The target is endoribonuclease YbeY from a Candidatus Moranbacteria bacterium.

Target sequence: MRVSLSLASAKLPAGVSETFLRSIIRRTCQEAFPKLFQESGRGVELEVAFVSDSRIAKLNHEYRGKEKPTDVLSFGEFEERGQVAKATAKTLTLGTLILSLPFIRRSAREDGVSWEREFVFVFSHGVLHLLGFDHEERMFAIQDMVTDHFAPLKKQK

Starting minibinder: MRRRRRRRRLSAEDAREFLQAMARRVRRWLARKNPSGEDRSLRALVERLKARFNSNGGAMFVYVNV

The predicted pose of the binder on its target:
């Protein structure tokens, strides 16, 4: 499966590789739409930006009247997952994700999980929104499967 | 569910206002004496988002924290 990734940031954060991002995107798409991305071999393209905690809070604030940091902002091209299932393009343009790794690291500490597990959890969630999912059981099930694949919980610490 | 952070999709009108607000914020950053490279990159990103929103007839599906 082809993944065309555009990075709007000059540098990737420490511990985040382009290969890692592509792997998460690929697995998320293949779990969500196996006929489209495994069997038919279609590709995707999307843009990802990593921003500081203060910048993402201020981007969010101008609209909502509060400076409140967040983990991800999603800007999608598909209204619902049925549109993705019916897409005929060889490569689907999914849209843009803006992420805050500092926020993700804090959330990982709060939840008692590795930062890698929290990152996969947040990033796959964003990708599923771009694929036209809204908060539903199937979205959460796919998100959990992808997270468990890349960053499983350990039996022993 | 391990995480139940509430996010919602904005209406088309709210998405337009969100993008306009983002553009205003980034313009204010670039008006500072010494704008950062991050501020310039965010400006370019926001302008691409606005261009896609406009070319799609206002069809962009934006998810934000509630």
């Amino acid at each position: 499966m082809r993944v065309s990734l555009s990075l709007a940031s000059a540098k990737l954060p420490a511990g985040v590789s382009e290969t890692f991002l592509r792997s998460i995107i690929r697995r998320t798409c293949q779990e969500a739409f196996p006929k489209l991305f495994q069997e038919s071999g279609r590709g995707v393209e999307l843009e990802v930006a990593f921003v500081s905690d203060s910048r993402i809070a201020k981007l969010n604030h101008e609209y909502r009247g509060k400076e409140k940091p967040t983990d991800v902002l999603s800007f999608g091209e598909f209204e619902e997952r049925g549109q993705v299932a019916k897409a005929t393009a060889k490569t689907l343009t999914l849209g843009t994700l803006i992420l805050s790794l500092p926020f993700i690291r804090r959330s990982a500490r709060e939840d008692g999980v590795s930062w890698e597990r929290e990152f996969v959890f947040v990033f796959s969630h964003g990708v599923l929104h771009l694929l036209g999912f809204d908060h539903e059981e199937r979205m959460f099930a796919i998100q959990d499967m992808v997270t468990d694949h890349f960053a499983p919980l350990k039996k022993q610490k | 569910m391990r995480r139940r952070r509430r996010r919602r999709r904005l209406s088309a009108e709210d998405a337009r206002e969100f993008l306009q607000a983002m553009a205003r914020r980034v313009r204010r950053w670039l008006a500072r004496k010494n704008p950062s490279g991050e501020d310039r990159s965010l400006r370019a990103l926001v302008e691409r988002l606005k261009a896609r929103f406009n070319s799609n007839g206002g069809a962009m599906f934006v998810y934000v924290n509630v």

Every structure and effect described here comes from computational prediction, not from measurement.

## Mutant 1

What happens when the binder's first helix takes M to A at position 22 and W to M at position 29?

Result: Predicted affinity is about unchanged, and the starting design remains the current lead. A22 keeps target L59 but loses F75, while M29 keeps target R55 but loses K58 and L59. Those lost contacts seem dispensable.

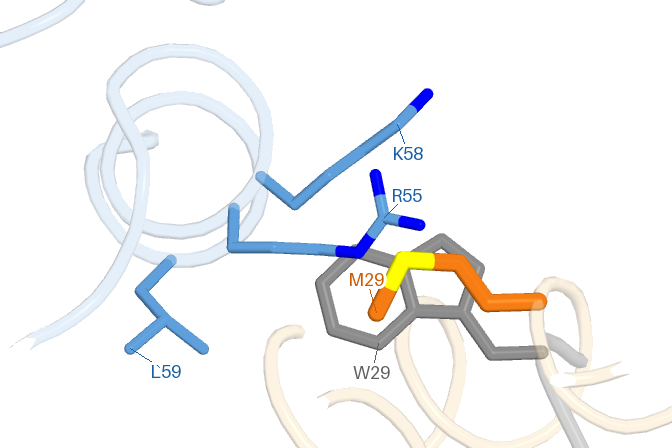
W to M at position 29 near target R55, K58 and L59, with the old side chain gray, the new one orange and target residues blue. In every panel, a dashed line is a polar contact in that particular model; the description keeps to bonds found in a majority of the models.

## Mutant 2

How does the binder fare with R to I at position 9, in its first strand, and L to F at position 45, in its second helix?

Result: The modelled interface deteriorates sharply, and the mutant cannot be placed reliably. Isoleucine cannot make R9's side-chain hydrogen bond to the target's E79 backbone, and phenylalanine may crowd target E47 and I98, where L45 rests.

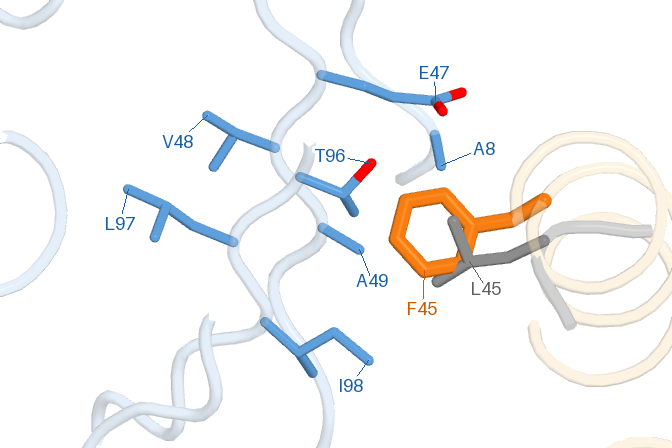
L to F at position 45, near target E47 and I98.

## Mutant 3

What follows from two helix mutations, E to R at position 17 and L to K at position 49?

Result: The pair is predicted to weaken binding. R17 only grazes target Y63. K49 retains leucine's contacts with target F75 and T96 and hydrogen-bonds to T96, but binder R52 loses its own bond there. A charge may sit poorly against F75.

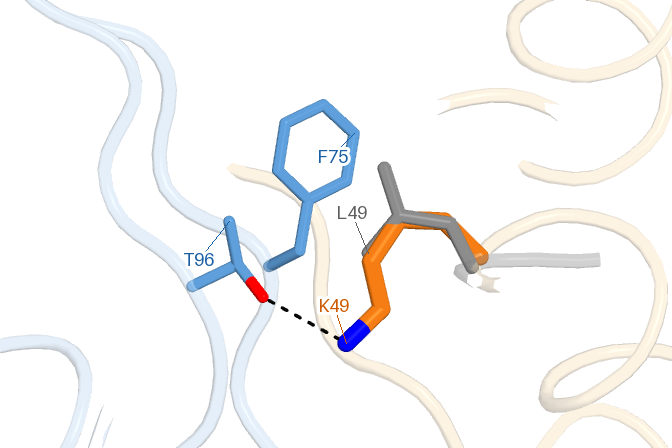
L to K at position 49, beside target F75 and T96.

## Mutant 4

What about F to W at position 18, in the first helix, with V to P at position 62, in the second strand?

Result: The calculation strongly disfavors this mutant, leaving its placement uncertain. Tryptophan may overfill F18's site among target N60, Y63, L73 and F75. Proline, lacking a backbone NH, could distort the strand that pairs with the target.

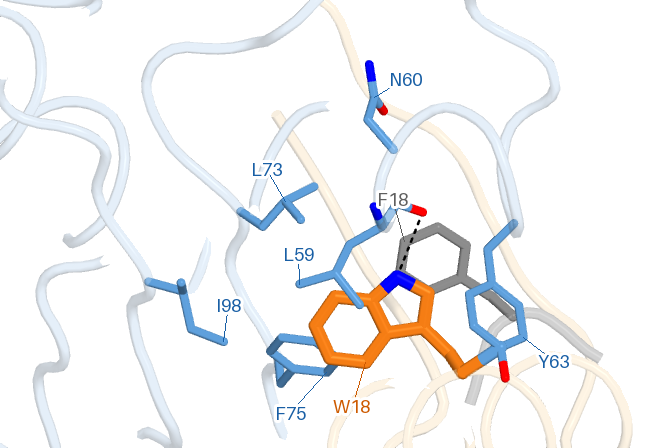
F to W at position 18, near target N60, Y63, L73 and F75.

## Mutant 5

How do the helices respond to F to Y at position 18, V to A at position 26 and L to I at position 49?

Result: Predicted affinity falls. Y18 hydrogen-bonds to the target's L59 backbone but leaves Y63 and L73, so the bond may not repay the lost packing. A26 gives up a faint touch on target L59, while I49 keeps leucine's partners.

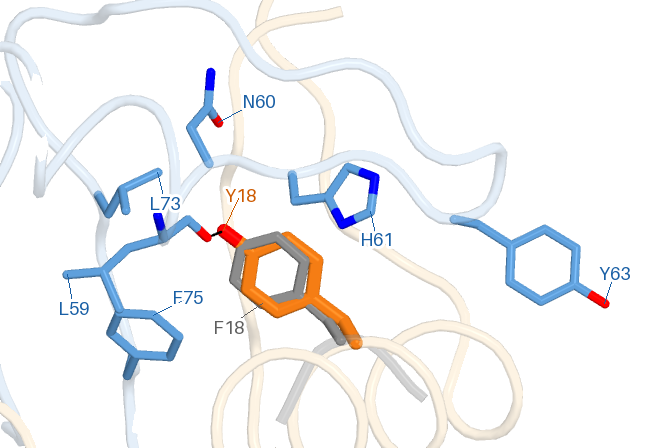
F to Y at position 18, near target L59, H61 and F75.

## Mutant 6

What comes of W to Y at position 29, L to Q at position 49 and Y to N at position 63?

Result: This is a far poorer predicted binder, with no dependable bound arrangement. The mutations may erode packing in both helices and the second strand: binder W29 lay against target L59, L49 against F75, and Y63 against S74 and H129.

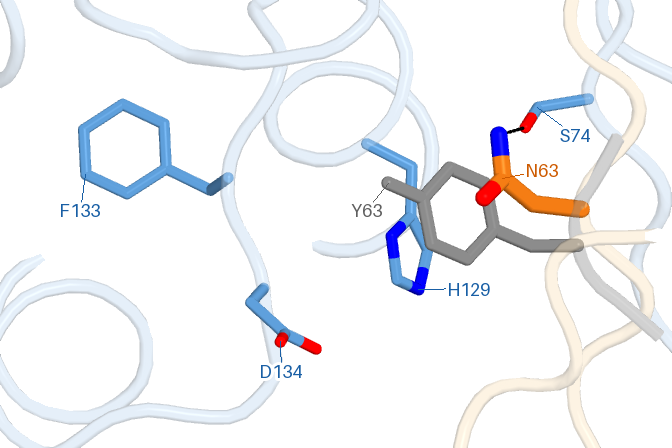
Y to N at position 63, near target S74 and H129.

## Mutant 7

What do R to F at position 5, V to E at position 26 and V to I at position 66 do together?

Result: The modelled interface deteriorates. In the opening loop, F5 trades a salt bridge with target D71 for packing on F121 and H125. E26 and the terminal I66 make no lasting target contact. Placing a charge at hydrophobic position 26 might unsettle the helix's packing.

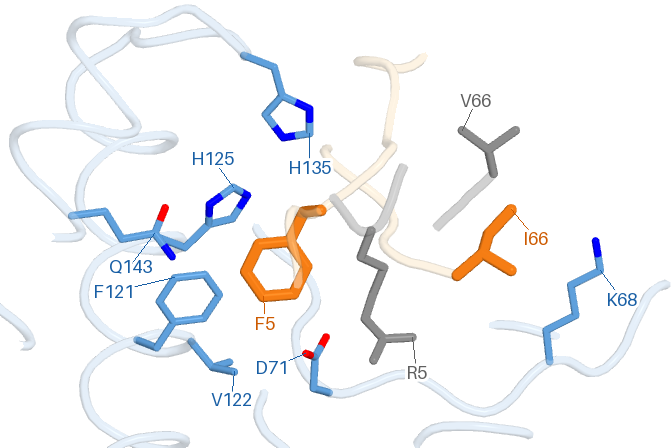
R to F at position 5 and V to I at position 66, with target K68, D71, F121 and H125.

## Mutant 8

What is the effect of S to E at position 36, between the helices, and L to Y at position 49?

Result: Predicted affinity falls steeply, and the binder's position becomes uncertain. S36 only brushed target R55, so the likelier cause is tyrosine's bulk where leucine met target F75 and T96.

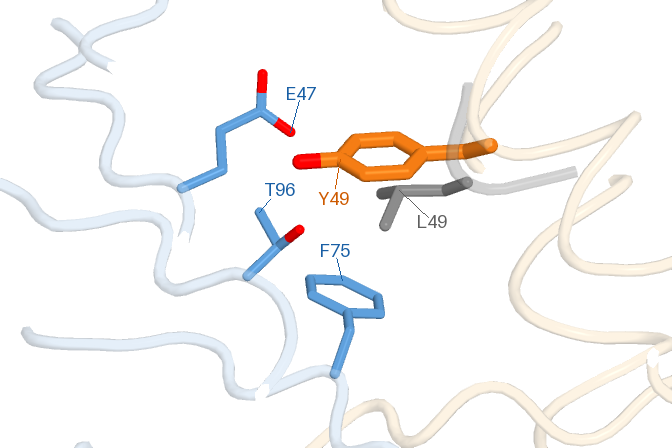
L to Y at position 49, overlaid on the earlier pose beside target F75 and T96.

## Mutant 9

How does the design respond to R to E at position 4, R to H at position 7 and V to I at position 62?

Result: These mutations are predicted to strengthen binding, and the mutant becomes the current lead. In the first strand, H7 replaces a salt bridge to target D71 with a hydrogen bond, still bonds to H125 and adds packing on V72. I62 keeps target F75 with a slightly larger, strand-friendly side chain, while E4 skims target F121. No single mutation can be credited.

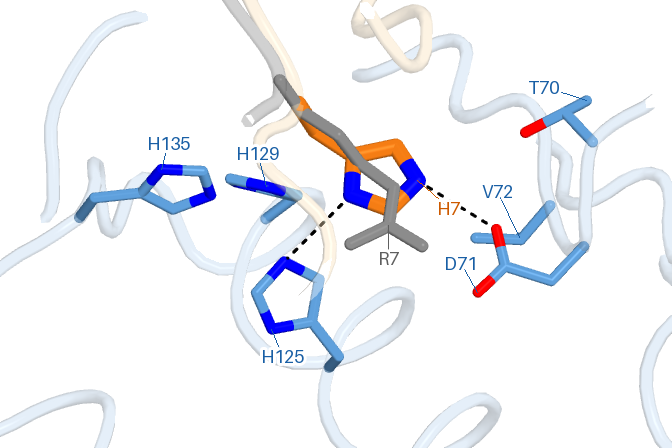
R to H at position 7, near target D71, V72 and H125.

## Mutant 10

What happens in the opening loop with R to T at position 5 and R to Q at position 6?

Result: Predicted affinity holds roughly level, and the current lead stays. Position 5 loses its salt bridge to target D71, and position 6 its light touch on H135. Neither arginine appears essential.

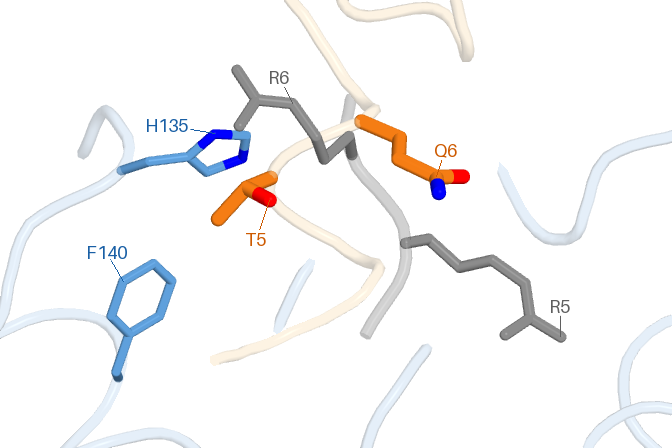
R to T at position 5 and R to Q at position 6 near target H135 and F140, with the old binder overlaid on the new pose.

## Mutant 11

What about L to N at position 42, in the second helix, and V to L at position 64, in the second strand?

Result: The calculation heavily disfavors the pair. Polar N42 hardly reaches target V51 and R55, which leucine covered, and L64 meets target Y63 instead of L73. Both changes plausibly loosen hydrophobic packing.

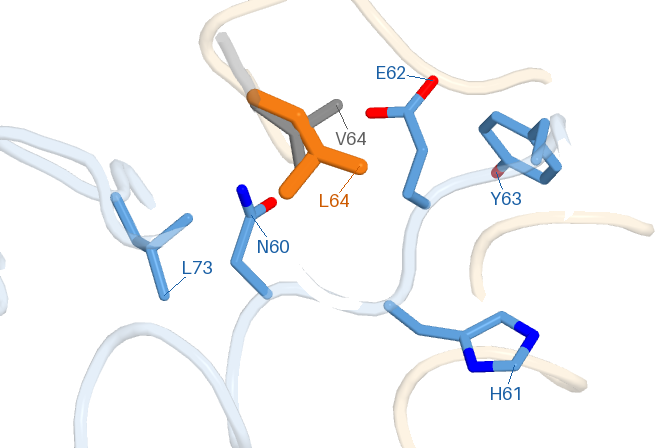
V to L at position 64, near target Y63 and L73.

## Mutant 12

How does the second helix take S to L at position 41 and N to L at position 56?

Result: The modelled interface improves, making this the current lead. Where serine only grazed target A8, L41 lies against S9 and A10. L56 exchanges a hydrogen bond to target E77 for packing on it. The added nonpolar surface probably helps, though either leucine could be responsible.

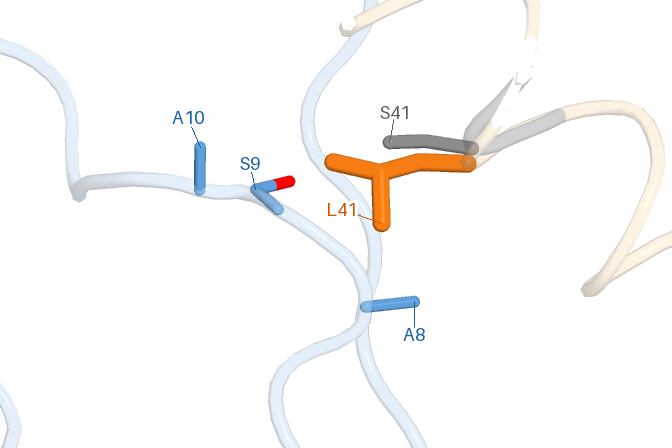
S to L at position 41, beside target A8, S9 and A10.

## Mutant 13

What follows in that helix from E to D at position 38 and R to I at position 52?

Result: Predicted affinity drops sharply. The binder shifts, and neither new residue holds onto the target. Aspartate may be too short for E38's hydrogen bond to the target's S52 backbone, and isoleucine cannot replace R52's salt bridge with target E77.

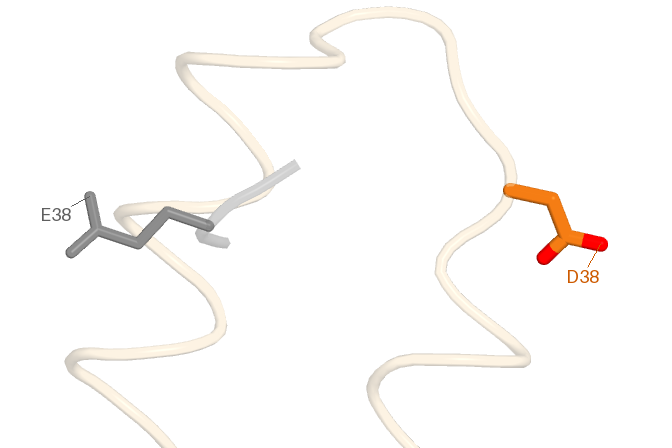
E to D at position 38, with the old binder overlaid on the new pose and no target residue near enough to draw.

## Mutant 14

What comes of F to I at position 18 and E to R at position 38?

Result: The pair is predicted to weaken binding greatly. I18 contacts target Y63 in place of N60, L73 and F75. R38 loses glutamate's contacts with target S52 and R55, perhaps repelled by that arginine.

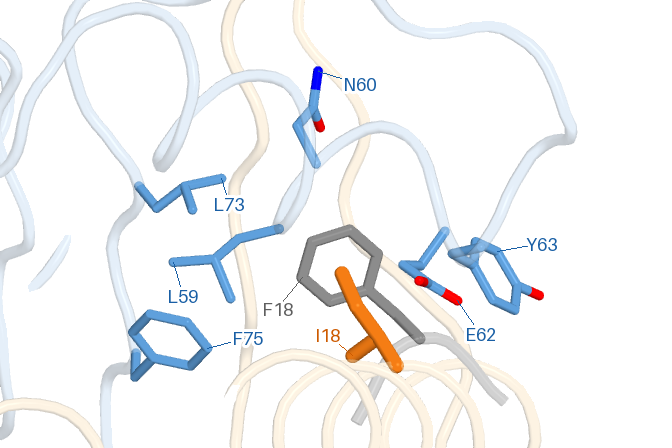
F to I at position 18, near target N60, Y63, L73 and F75.

## Mutant 15

What do E to R at position 4 and R to N at position 25 do?

Result: The calculation shows no real preference, so the current lead is kept. The restored R4 gives up target F121, H125 and H135 but forms a salt bridge with D144. In the first helix, N25 hydrogen-bonds to the target's K58 backbone instead of H61. These trades may balance.

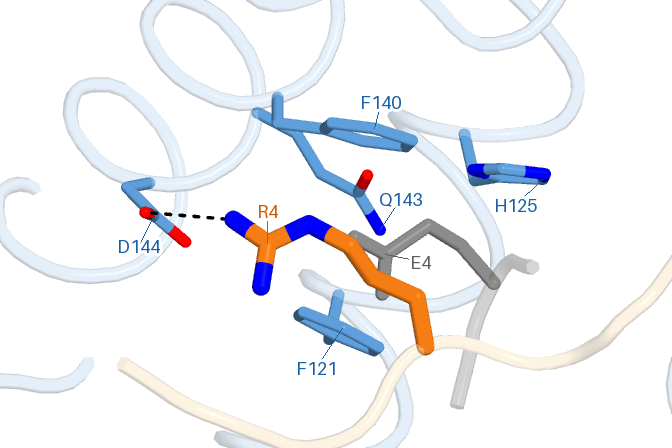
E to R at position 4, near target F121, F140 and D144.

## Mutant 16

How does the binder fare with F to S at position 18 and V to T at position 64?

Result: It is a much poorer predicted binder, and no trustworthy pose emerges. Both original residues packed on target L73, so hydroxyl-bearing replacements probably leave that hydrophobic patch poorly covered.

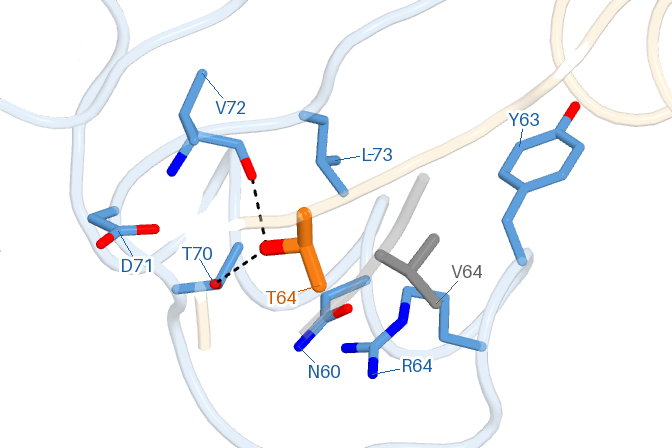
V to T at position 64, near target L73.

## Mutant 17

What happens with W to M at position 29 and N to P at position 65?

Result: Predicted affinity rises, and this mutant becomes the current lead. M29 keeps target R55 and K58 but loses L59. At the end of the second strand, P65 swaps a hydrogen bond to target T70 for packing on N60 and T70. Proline may steady the strand's end, though its effect is not isolated.

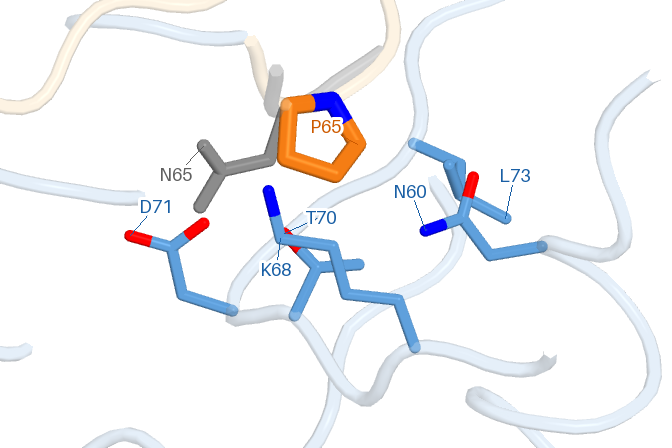
N to P at position 65, near target N60 and T70.

## Mutant 18

What is the effect of H to Y at position 7, R to Y at position 48 and I to Y at position 62?

Result: The modelled interface deteriorates markedly. Y7 still bonds to target D71 but loses backbone bonds with V72 and H135. In the second helix, Y48 forfeits a salt bridge with target E47. Y62 stays on target F75 but may crowd it, since binder L19 loses contact there.

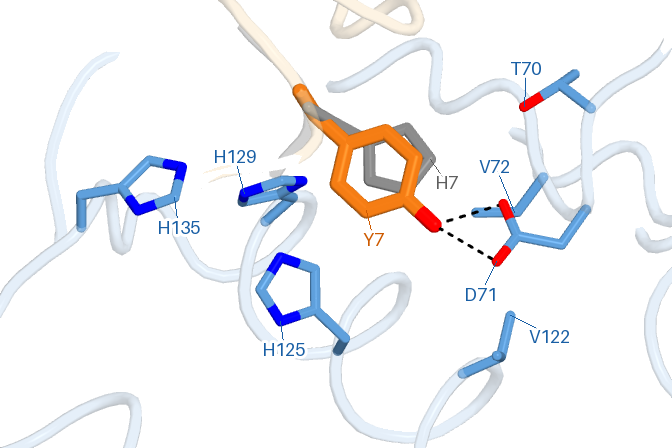
H to Y at position 7, near target D71, V72 and H135.

## Mutant 19

How does the first helix respond to M to H at position 22 and R to E at position 25?

Result: The calculation disfavors this pair. H22 loses target F75, but so did the tolerated alanine. Charge may matter more: E25 gives up arginine's salt bridge with target E67 and sits near the like-charged E62.

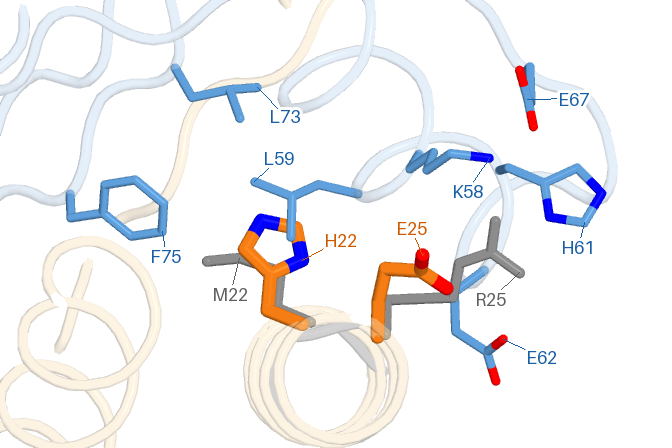
M to H at position 22 and R to E at position 25, near target L59, E62, E67 and F75.

## What the target wants

The best design is mutant 17, which also carries the mutations of mutants 9 and 12 and is a far better predicted binder than the start.

Final sequence: MRRERRHRRLSAEDAREFLQAMARRVRRMLARKNPSGEDRLLRALVERLKARFNSLGGAMFIYVPV

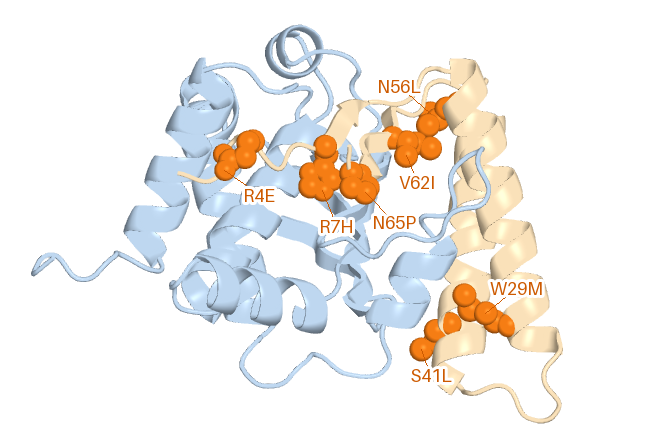
The final complex, with the target pale blue, the binder pale orange and side chains that differ from the start as orange spheres.

Mutations always came in groups, so preferences at single positions are inferences. The predictions favor a well-fitted hydrophobic cover over target L73 and F75, from binder F18, L49, I62 and V64. Every mutant replacing F18, L49 or V64 lost ground. Beside this patch, binder F61 and Y63 pair their backbones with target G76 and S74.

Around that core, the predictions favor leucines at binder positions 41, 42, 45 and 56, H7 against target D71 and V72, and P65 against T70. They also favor keeping binder E38, with R48 and R52 facing target E47 and E77. Positions 4 to 6 and 29 appear more forgiving.

The changes to avoid, by these predictions, are polar or oversized side chains in the hydrophobic core, proline within the pairing strand, and charge reversals at binder positions 25 and 38.